# Fitting an antibody Fv to a Vibrio DUF4144 protein

A phenylalanine sits among glutamates and glutamines on a helix of the target, a DUF4144 family protein from Vibrio. Nearby runs a loop carrying both acidic and basic side chains. The starting antibody Fv spanned both features.

Target sequence: MMIQWPCILKLEGDSELLFLASEQDLVLELEALIWSASDRLIDSGGQSYVVRDSTGSYDYEVDGKRLSLEFVTQLIQEHEFSKAGVCITKIQFSSIPEAIQALALET

Starting Fv: VH: QVQLVQSGAEVKKPGASVKVSCKGSGYTSTVYYMHWVRQAPGQRLEWIGEIFPFSGKTKYNQKFKGRVTLTVDISASTAYMELSSLRSEDTAVYYCARDSELLYIIIWGQGTLVTVSS VL: DVVMTQSPLSLPVTPGEPASISCRSSQSLVDDYGNILLNWYLQKPGQSPQLLIYGASKRASGVPDRFSGSGSGTDFTLKISRVEAEDVGVYYCMQLFETPYTFGQGTKVEIK

Computed backbone of the complex, before any changes:
Amino acid sequence: MMIQWPCILKLEGDSELLFLASEQDLVLELEALIWSASDRLIDSGGQSYVVRDSTGSYDYEVDGKRLSLEFVTQLIQEHEFSKAGVCITKIQFSSIPEAIQALALET
Amino acid sequence: QVQLVQSGAEVKKPGASVKVSCKGSGYTSTVYYMHWVRQAPGQRLEWIGEIFPFSGKTKYNQKFKGRVTLTVDISASTAYMELSSLRSEDTAVYYCARDSELLYIIIWGQGTLVTVSS
Amino acid sequence: DVVMTQSPLSLPVTPGEPASISCRSSQSLVDDYGNILLNWYLQKPGQSPQLLIYGASKRASGVPDRFSGSGSGTDFTLKISRVEAEDVGVYYCMQLFETPYTFGQGTKVEIK
């Protein structure tokens, strides 16, 4: 199983997304967060994964449906609204990797 | 808690149209697909179509080609299904159902009985 | 369209006994990422369907561990290890591999 980096981490019930450039970044975030089986890692191919705590590491299991560019774009638009309080629904992307990379540019 | 509340039962004559509403509440995210599914008496569940509320983009089961229209009023958190040129075999309970955030069809409305009789 | 076939269509059970329901698809439900796009629902009398199993084998939140799903490709099974009175209703498998999404005929589980 090859996770396509970068990824975003979506916590259930939270409109803010976390940009993750690598698995190393994910591990650091998971050790700092309260997370659960309802949270999802979304890769640059639109595939969602459930993260499981495994002895000495983390395992990643494909779970749910593959997300469309439209769906990922909406997630990013909601993230932007939650930060700024302004809807930016006119932001468009040509691919899921482009959409996720745009989240990185905010930092 | 997420809830979907549908409009009340309808009785229609053949050739008429029906528009069923599905009002959502308790959302923590607005990113989801809304699906419509029906169940005629003694029949299996049948998927009608889906709409992505933000864009209005739809996919329809071709069985209903030209007779079904899905729409959303985002400001009212309400999805609509309109079925035209009704026939007696359209008598069914119609459900709206949505994804739970990033997961598959999990949250269902209570259903709306549509009866088509002459 | 993907055709979903369930068996049996009627399943009278004695409380405390196991039950097994089969679902077969006309084509593979496994995508190129390894997702198995098969769900199981229970529709209790007078209620809307409720999700039991997703991804062929993954139990939805709040669903008792006596329910289990298995299978890959085209052949799927839902098992109830010990049937309880509240488990009566109609069980449906549903494929989410391609539109139109389609359901099996349903398996009516009832206490004999």

All structures and binding outcomes described here were predicted by computation rather than measured. Residues are numbered sequentially along each chain, not by an antibody convention. Each mutant was made from the best design so far, called the baseline, and compared with it.

## Light-chain G34->K/N35->L/Y54->F

The light-chain mutant G34->K/N35->L/Y54->F was a far poorer predicted binder. In CDR-L1, N35 had hydrogen-bonded to target Q47 and rested against target V62, while G34 had no steady contact. Framework Y54 had hydrogen-bonded to target D63. Leucine and phenylalanine side chains cannot make those bonds, a plausible cost, but the mutant could not be placed reliably on the target and no single replacement could be blamed.

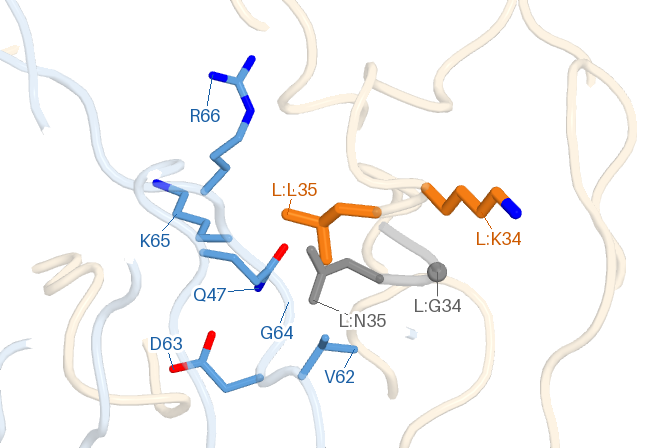
Light-chain G34->K/N35->L near target Q47 and V62 to R66, with old side chains in gray, new ones in orange and target residues in blue. Each close-up shows one of several predicted models, with close polar atoms joined by dashes; a bond that most other predictions lack is treated as absent in the text.

## Heavy-chain Y32->F

Heavy-chain Y32->F was expected to help, and it became the baseline. This CDR-H1 residue only grazed target F71, with or without its hydroxyl, so direct contacts did not explain the gain. The less polar ring may have suited the antibody's own packing.

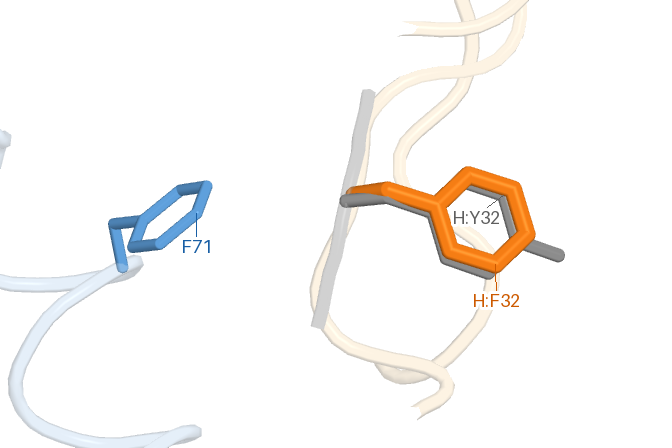
Heavy-chain Y32->F beside target F71.

## Heavy-chain L103->D and light-chain Y33->W

Combining heavy-chain L103->D with light-chain Y33->W gave a poorer predicted binder. The CDR-L1 tyrosine had hydrogen-bonded to target Q4 and lain against target M1, Q47 and R66, but tryptophan kept only the R66 contact. In CDR-H3, aspartate gave up the leucine's marginal contact with target K65. Light-chain Y54 also lost hold of target D63, suggesting a disturbance beyond the replaced residues.

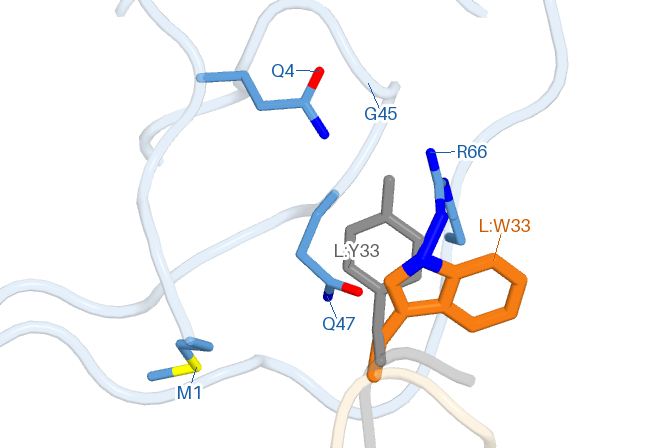
Light-chain Y33->W among target M1, Q4, Q47 and R66.

## Heavy-chain Y104->S and light-chain N35->S/K58->N

Heavy-chain Y104->S with light-chain N35->S/K58->N was expected to hurt greatly. Light-chain K58, in CDR-L2, had formed salt bridges with target E61 and D63. Light-chain N35 had bonded to target Q47 and the G64 backbone, and heavy-chain Y104 had leaned on target K65. No dependable complex emerged, but losing both reach and a complementary charge offered a reasonable explanation.

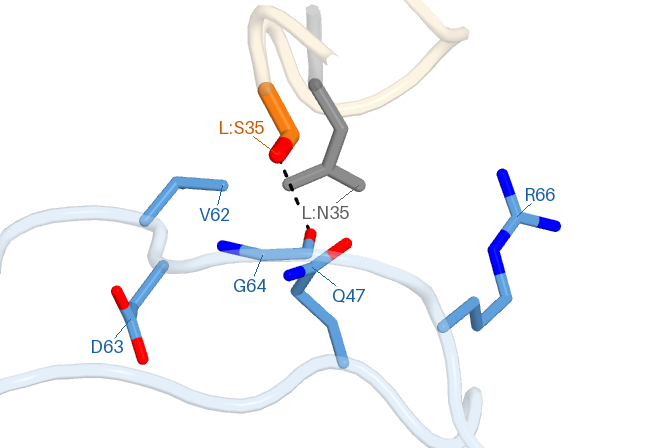
Light-chain N35->S near target Q47, V62 and G64.

## Heavy-chain K57->S/E101->D

Heavy-chain K57->S/E101->D made a better predicted binder, and both replacements were carried forward. Position 57 in CDR-H2 still only brushed target E70, and position 101 in CDR-H3 still held a negative charge near target E12. Heavy-chain Y33 gained a hydrogen bond to target E70, while heavy-chain S29, T30 and V31 lost contacts with target E78. That exchange may have been favorable, although neither replacement was tested alone.

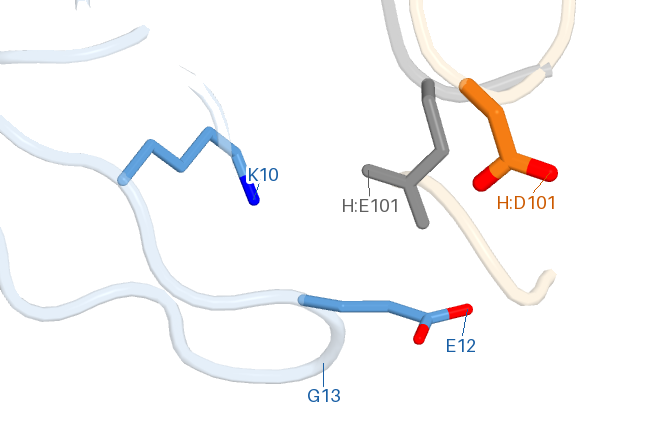
Heavy-chain E101->D near target K10, E12 and G13.

## Heavy-chain F54->W

Heavy-chain F54->W left predicted binding about the same, so the baseline stood. Either ring at this CDR-H2 position lay against target Q74. A backbone hydrogen bond to target K90 disappeared, and light-chain D32 gained a salt bridge to target R66. The larger ring apparently found little more to grip.

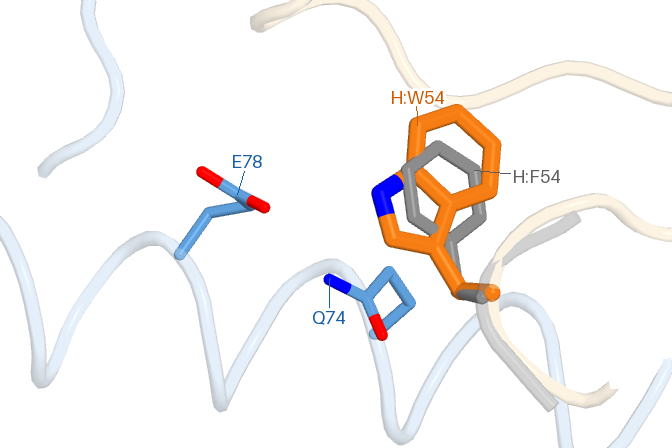
Heavy-chain F54->W beside target Q74 and E78.

## Heavy-chain Y33->F/F52->W

With heavy-chain Y33->F/F52->W, the Fv became a much poorer predicted binder. In CDR-H1, Y33 had hydrogen-bonded to target S68 and E70 and touched target F71. In CDR-H2, F52 had covered target E70, F71 and Q74. The mutant's binding geometry was uncertain, and either the missing hydroxyl or the added bulk could have been responsible.

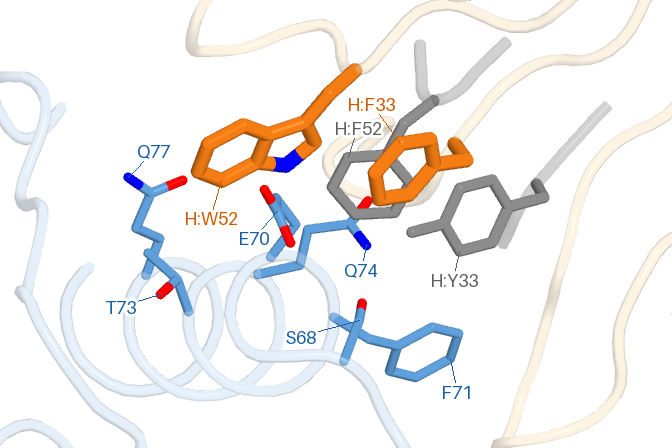
Heavy-chain Y33->F/F52->W facing target S68, E70, F71 and Q74.

## Heavy-chain Y33->F

Heavy-chain Y33->F alone was also expected to hurt severely, and again yielded no trustworthy pose. Phenylalanine preserves the ring but lacks the hydroxyl that had bonded to target S68 and E70, so those bonds probably helped anchor the heavy chain. The same chemical change had been favorable one residue earlier, where the hydroxyl had no partner on the target.

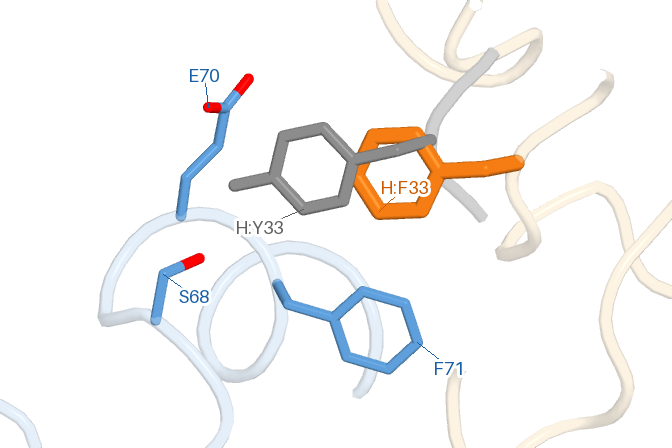
Heavy-chain Y33->F beside target S68, E70 and F71.

## Heavy-chain F32->V

The replacement F32->V in the heavy chain produced a far poorer predicted binder. A faint contact with target F71 vanished, as did the bond from the backbone of light-chain L96 to target K65. So large an effect from so peripheral a residue suggested that the ring supported the shape of CDR-H1, a job that small, branched valine might do badly.

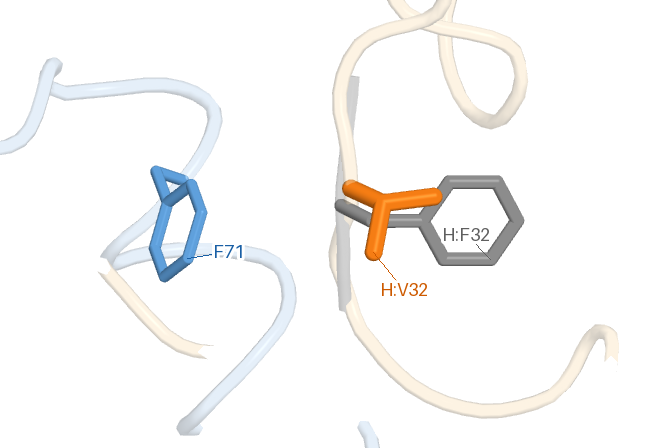
Heavy-chain F32->V near target F71.

## Light-chain D32->T

Light-chain D32->T was expected to hurt. This CDR-L1 aspartate had skimmed target M1, and threonine skimmed both M1 and R66. Light-chain K58 lost its salt bridge to target E61, although the heavy chain regained contacts with target E78. Removing a negative charge near target R66 may have mattered, but the contacts gave no clear answer.

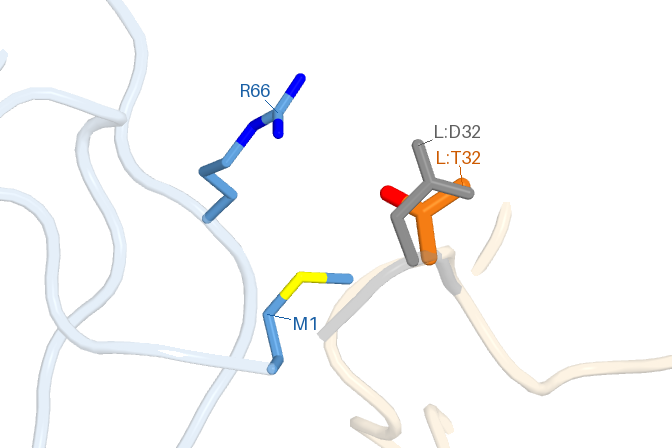
Light-chain D32->T near target M1 and R66.

## Heavy-chain V31->S and light-chain Y33->R

Pairing heavy-chain V31->S with light-chain Y33->R gave a much poorer predicted binder. In CDR-H1, serine traded the valine's packing against target L75 for a hydrogen bond to target E78. The arginine lost the tyrosine's contacts with target M1 and Q4. It formed a salt bridge to target D43 and a hydrogen bond to target Y49, but also brought positive charge close to target R66. Repulsion and lost packing may have outweighed the new bonds.

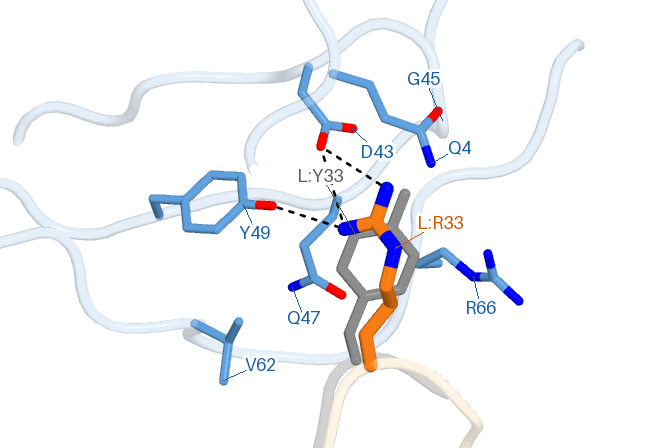
Light-chain Y33->R among target Q4, D43, Y49 and R66.

## Heavy-chain F32->W/F54->N/S55->Y

Together, heavy-chain F32->W/F54->N/S55->Y were expected to hurt. Tryptophan still hardly reached target F71, and asparagine added a hydrogen bond to target Q74. Tyrosine replaced the serine's hydrogen bond to target E70 with simple packing, while heavy-chain S57 picked up a bond to that glutamate. These exchanges did not readily explain the decline, although the larger rings may have crowded their loops.

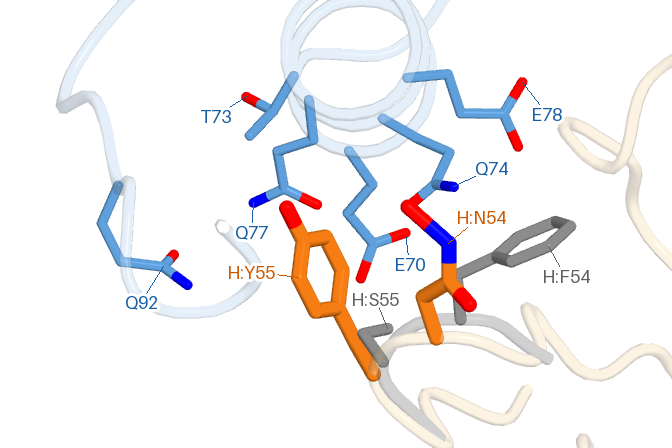
Heavy-chain F54->N/S55->Y near target E70, Q74 and Q77.

## Heavy-chain L102->F/Y104->A and light-chain L37->H

Heavy-chain L102->F/Y104->A with light-chain L37->H was a far poorer predicted binder. In CDR-H3, phenylalanine touched target I42 in place of F71, and alanine scarcely reached target K65. The histidine still lay against that lysine, but light-chain L96 and Y101 lost their hydrogen bonds to it. A new salt bridge from heavy-chain D99 to target K65 apparently could not compensate for the rearrangement.

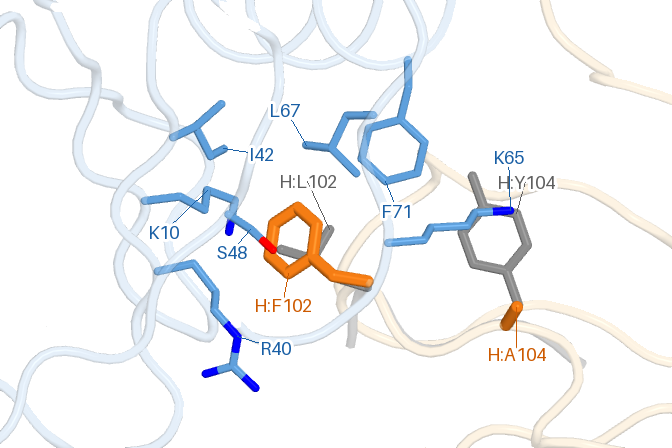
Heavy-chain L102->F/Y104->A among target R40, I42, K65, L67 and F71.

## Heavy-chain V31->N/F54->L/Y104->E

Heavy-chain V31->N/F54->L/Y104->E was expected to help, and this mutant became the baseline. Asparagine no longer touched target L75, but stayed against target F71 and Q74 and hydrogen-bonded to the F71 backbone. Leucine met target Q74 and T89. Glutamate lay at the edge of target G64 and K65, where its charge may have complemented the lysine. Heavy-chain S29 and T30 gained bonds to target E78 and Q74, respectively, while heavy-chain Y33 and L102 lost packing with target F71. The credit could not be divided among the replacements.

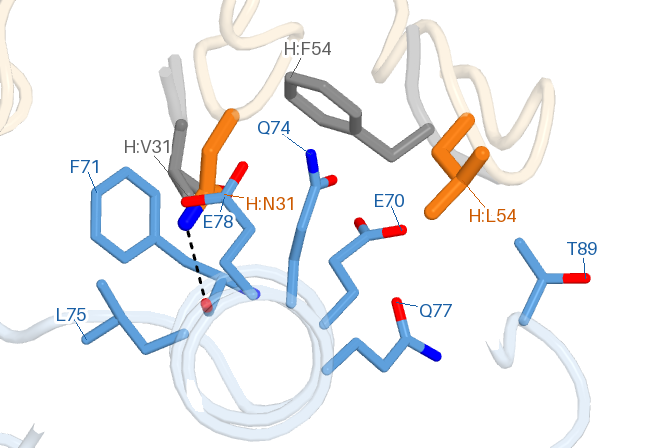
Heavy-chain V31->N/F54->L near target F71, Q74, L75 and T89.

## Heavy-chain N31->S

Heavy-chain N31->S yielded a much poorer predicted binder. Serine remained against target F71 and Q74, but bonded to target E78 instead of the F71 backbone. Farther away, heavy-chain L102 lost its backbone-to-backbone bond with target K65. Because both valine and asparagine had served in baselines here, serine may simply have been too small to seat the loop in the same way.

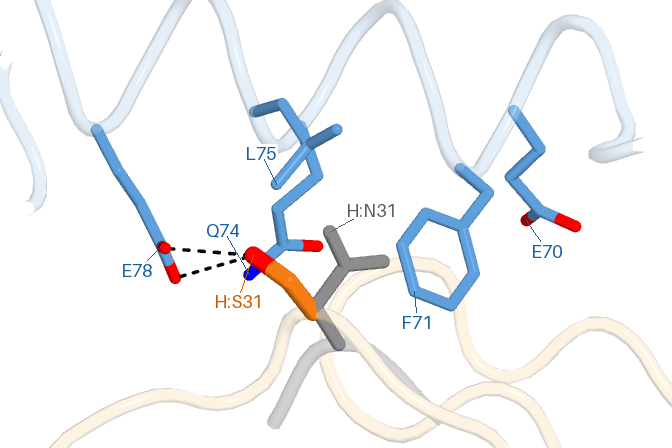
Heavy-chain N31->S beside target F71, Q74 and E78.

## Heavy-chain F52->L and light-chain L96->D

Heavy-chain F52->L plus light-chain L96->D was expected to hurt badly. The new leucine still touched target E70, F71 and Q74, and the CDR-L3 aspartate kept the backbone bond to target K65. However, heavy-chain N31 lost its bond to the target F71 backbone and its packing with Q74. CDR-H1 may therefore have shifted along the helix, even though the replaced residues kept their partners.

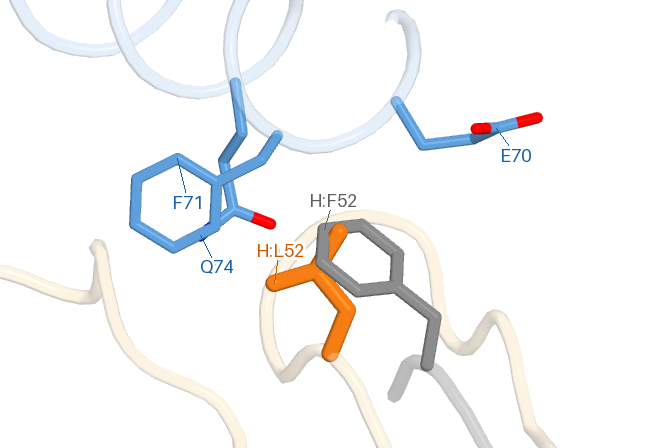
Heavy-chain F52->L facing target E70, F71 and Q74.

## Light-chain Y33->L

Light-chain Y33->L made a poorer predicted binder. In this baseline, the tyrosine had nestled among target M1, D43, Q47, Y49 and R66, hydrogen-bonding to target Q4 and D43. Leucine retained only the packing against Q47 and R66. Like tryptophan and arginine, it seemed unable to reproduce the fit of a flat ring tipped with a hydroxyl.

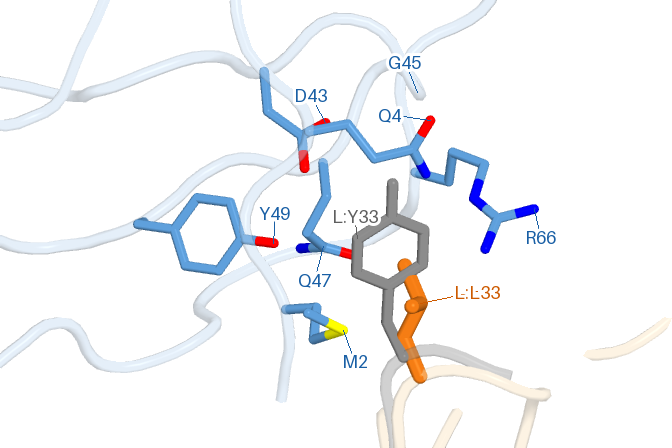
Light-chain Y33->L among target Q4, D43, Q47, Y49 and R66.

## The resulting design and the target's preferences

The best design was the mutant that introduced heavy-chain V31->N/F54->L/Y104->E, having inherited heavy-chain Y32->F/K57->S/E101->D. Its light chain was unchanged. It was a far better predicted binder than the starting Fv, with a confidently modelled interface.

Final Fv: VH: QVQLVQSGAEVKKPGASVKVSCKGSGYTSTNFYMHWVRQAPGQRLEWIGEIFPLSGSTKYNQKFKGRVTLTVDISASTAYMELSSLRSEDTAVYYCARDSDLLEIIIWGQGTLVTVSS VL: DVVMTQSPLSLPVTPGEPASISCRSSQSLVDDYGNILLNWYLQKPGQSPQLLIYGASKRASGVPDRFSGSGSGTDFTLKISRVEAEDVGVYYCMQLFETPYTFGQGTKVEIK

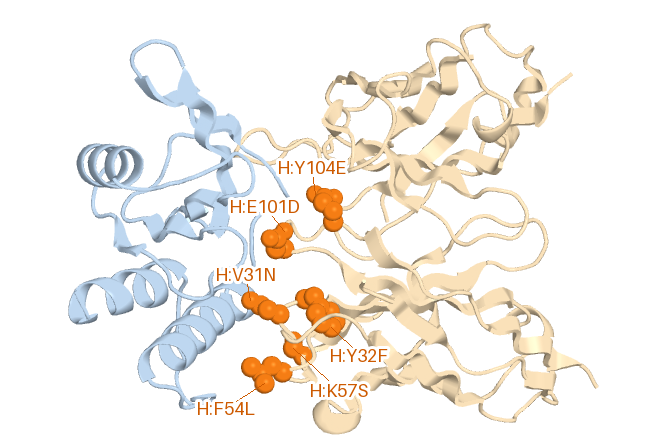
The whole final complex, with the target in pale blue, the binder in pale orange and side chains that differ from the start as orange spheres.

Along the target helix bearing E70, F71 and Q74, the predictions favored close packing supported by well-placed hydrogen bonds. Single replacements made the clearest case for tyrosine at heavy-chain 33, bonded to target S68 and E70, for asparagine over serine at heavy-chain 31, and for phenylalanine at heavy-chain 32, probably as a loop support. Heavy-chain F52 and S55 also met the helix but were changed only in combinations. Heavy-chain 54 accepted several hydrophobic side chains.

Around the target loop from D63 to R66, the predictions favored tyrosine at light-chain 33 and aspartate over threonine at light-chain 32. The best design also kept light-chain N35, Y54 and K58 as polar partners for target Q47 and D63, and surrounded target K65 with heavy-chain L102 and L103 and light-chain L37, L96 and Y101, although their separate contributions were not established.

The predictions argued against removing bonded hydroxyls, shrinking heavy-chain 31 or 32 and, more tentatively, placing positive charge beside target R66. Extra hydrogen bonds to target E78 appeared in several poorer mutants, so a new bond was best judged alongside the contacts it displaced.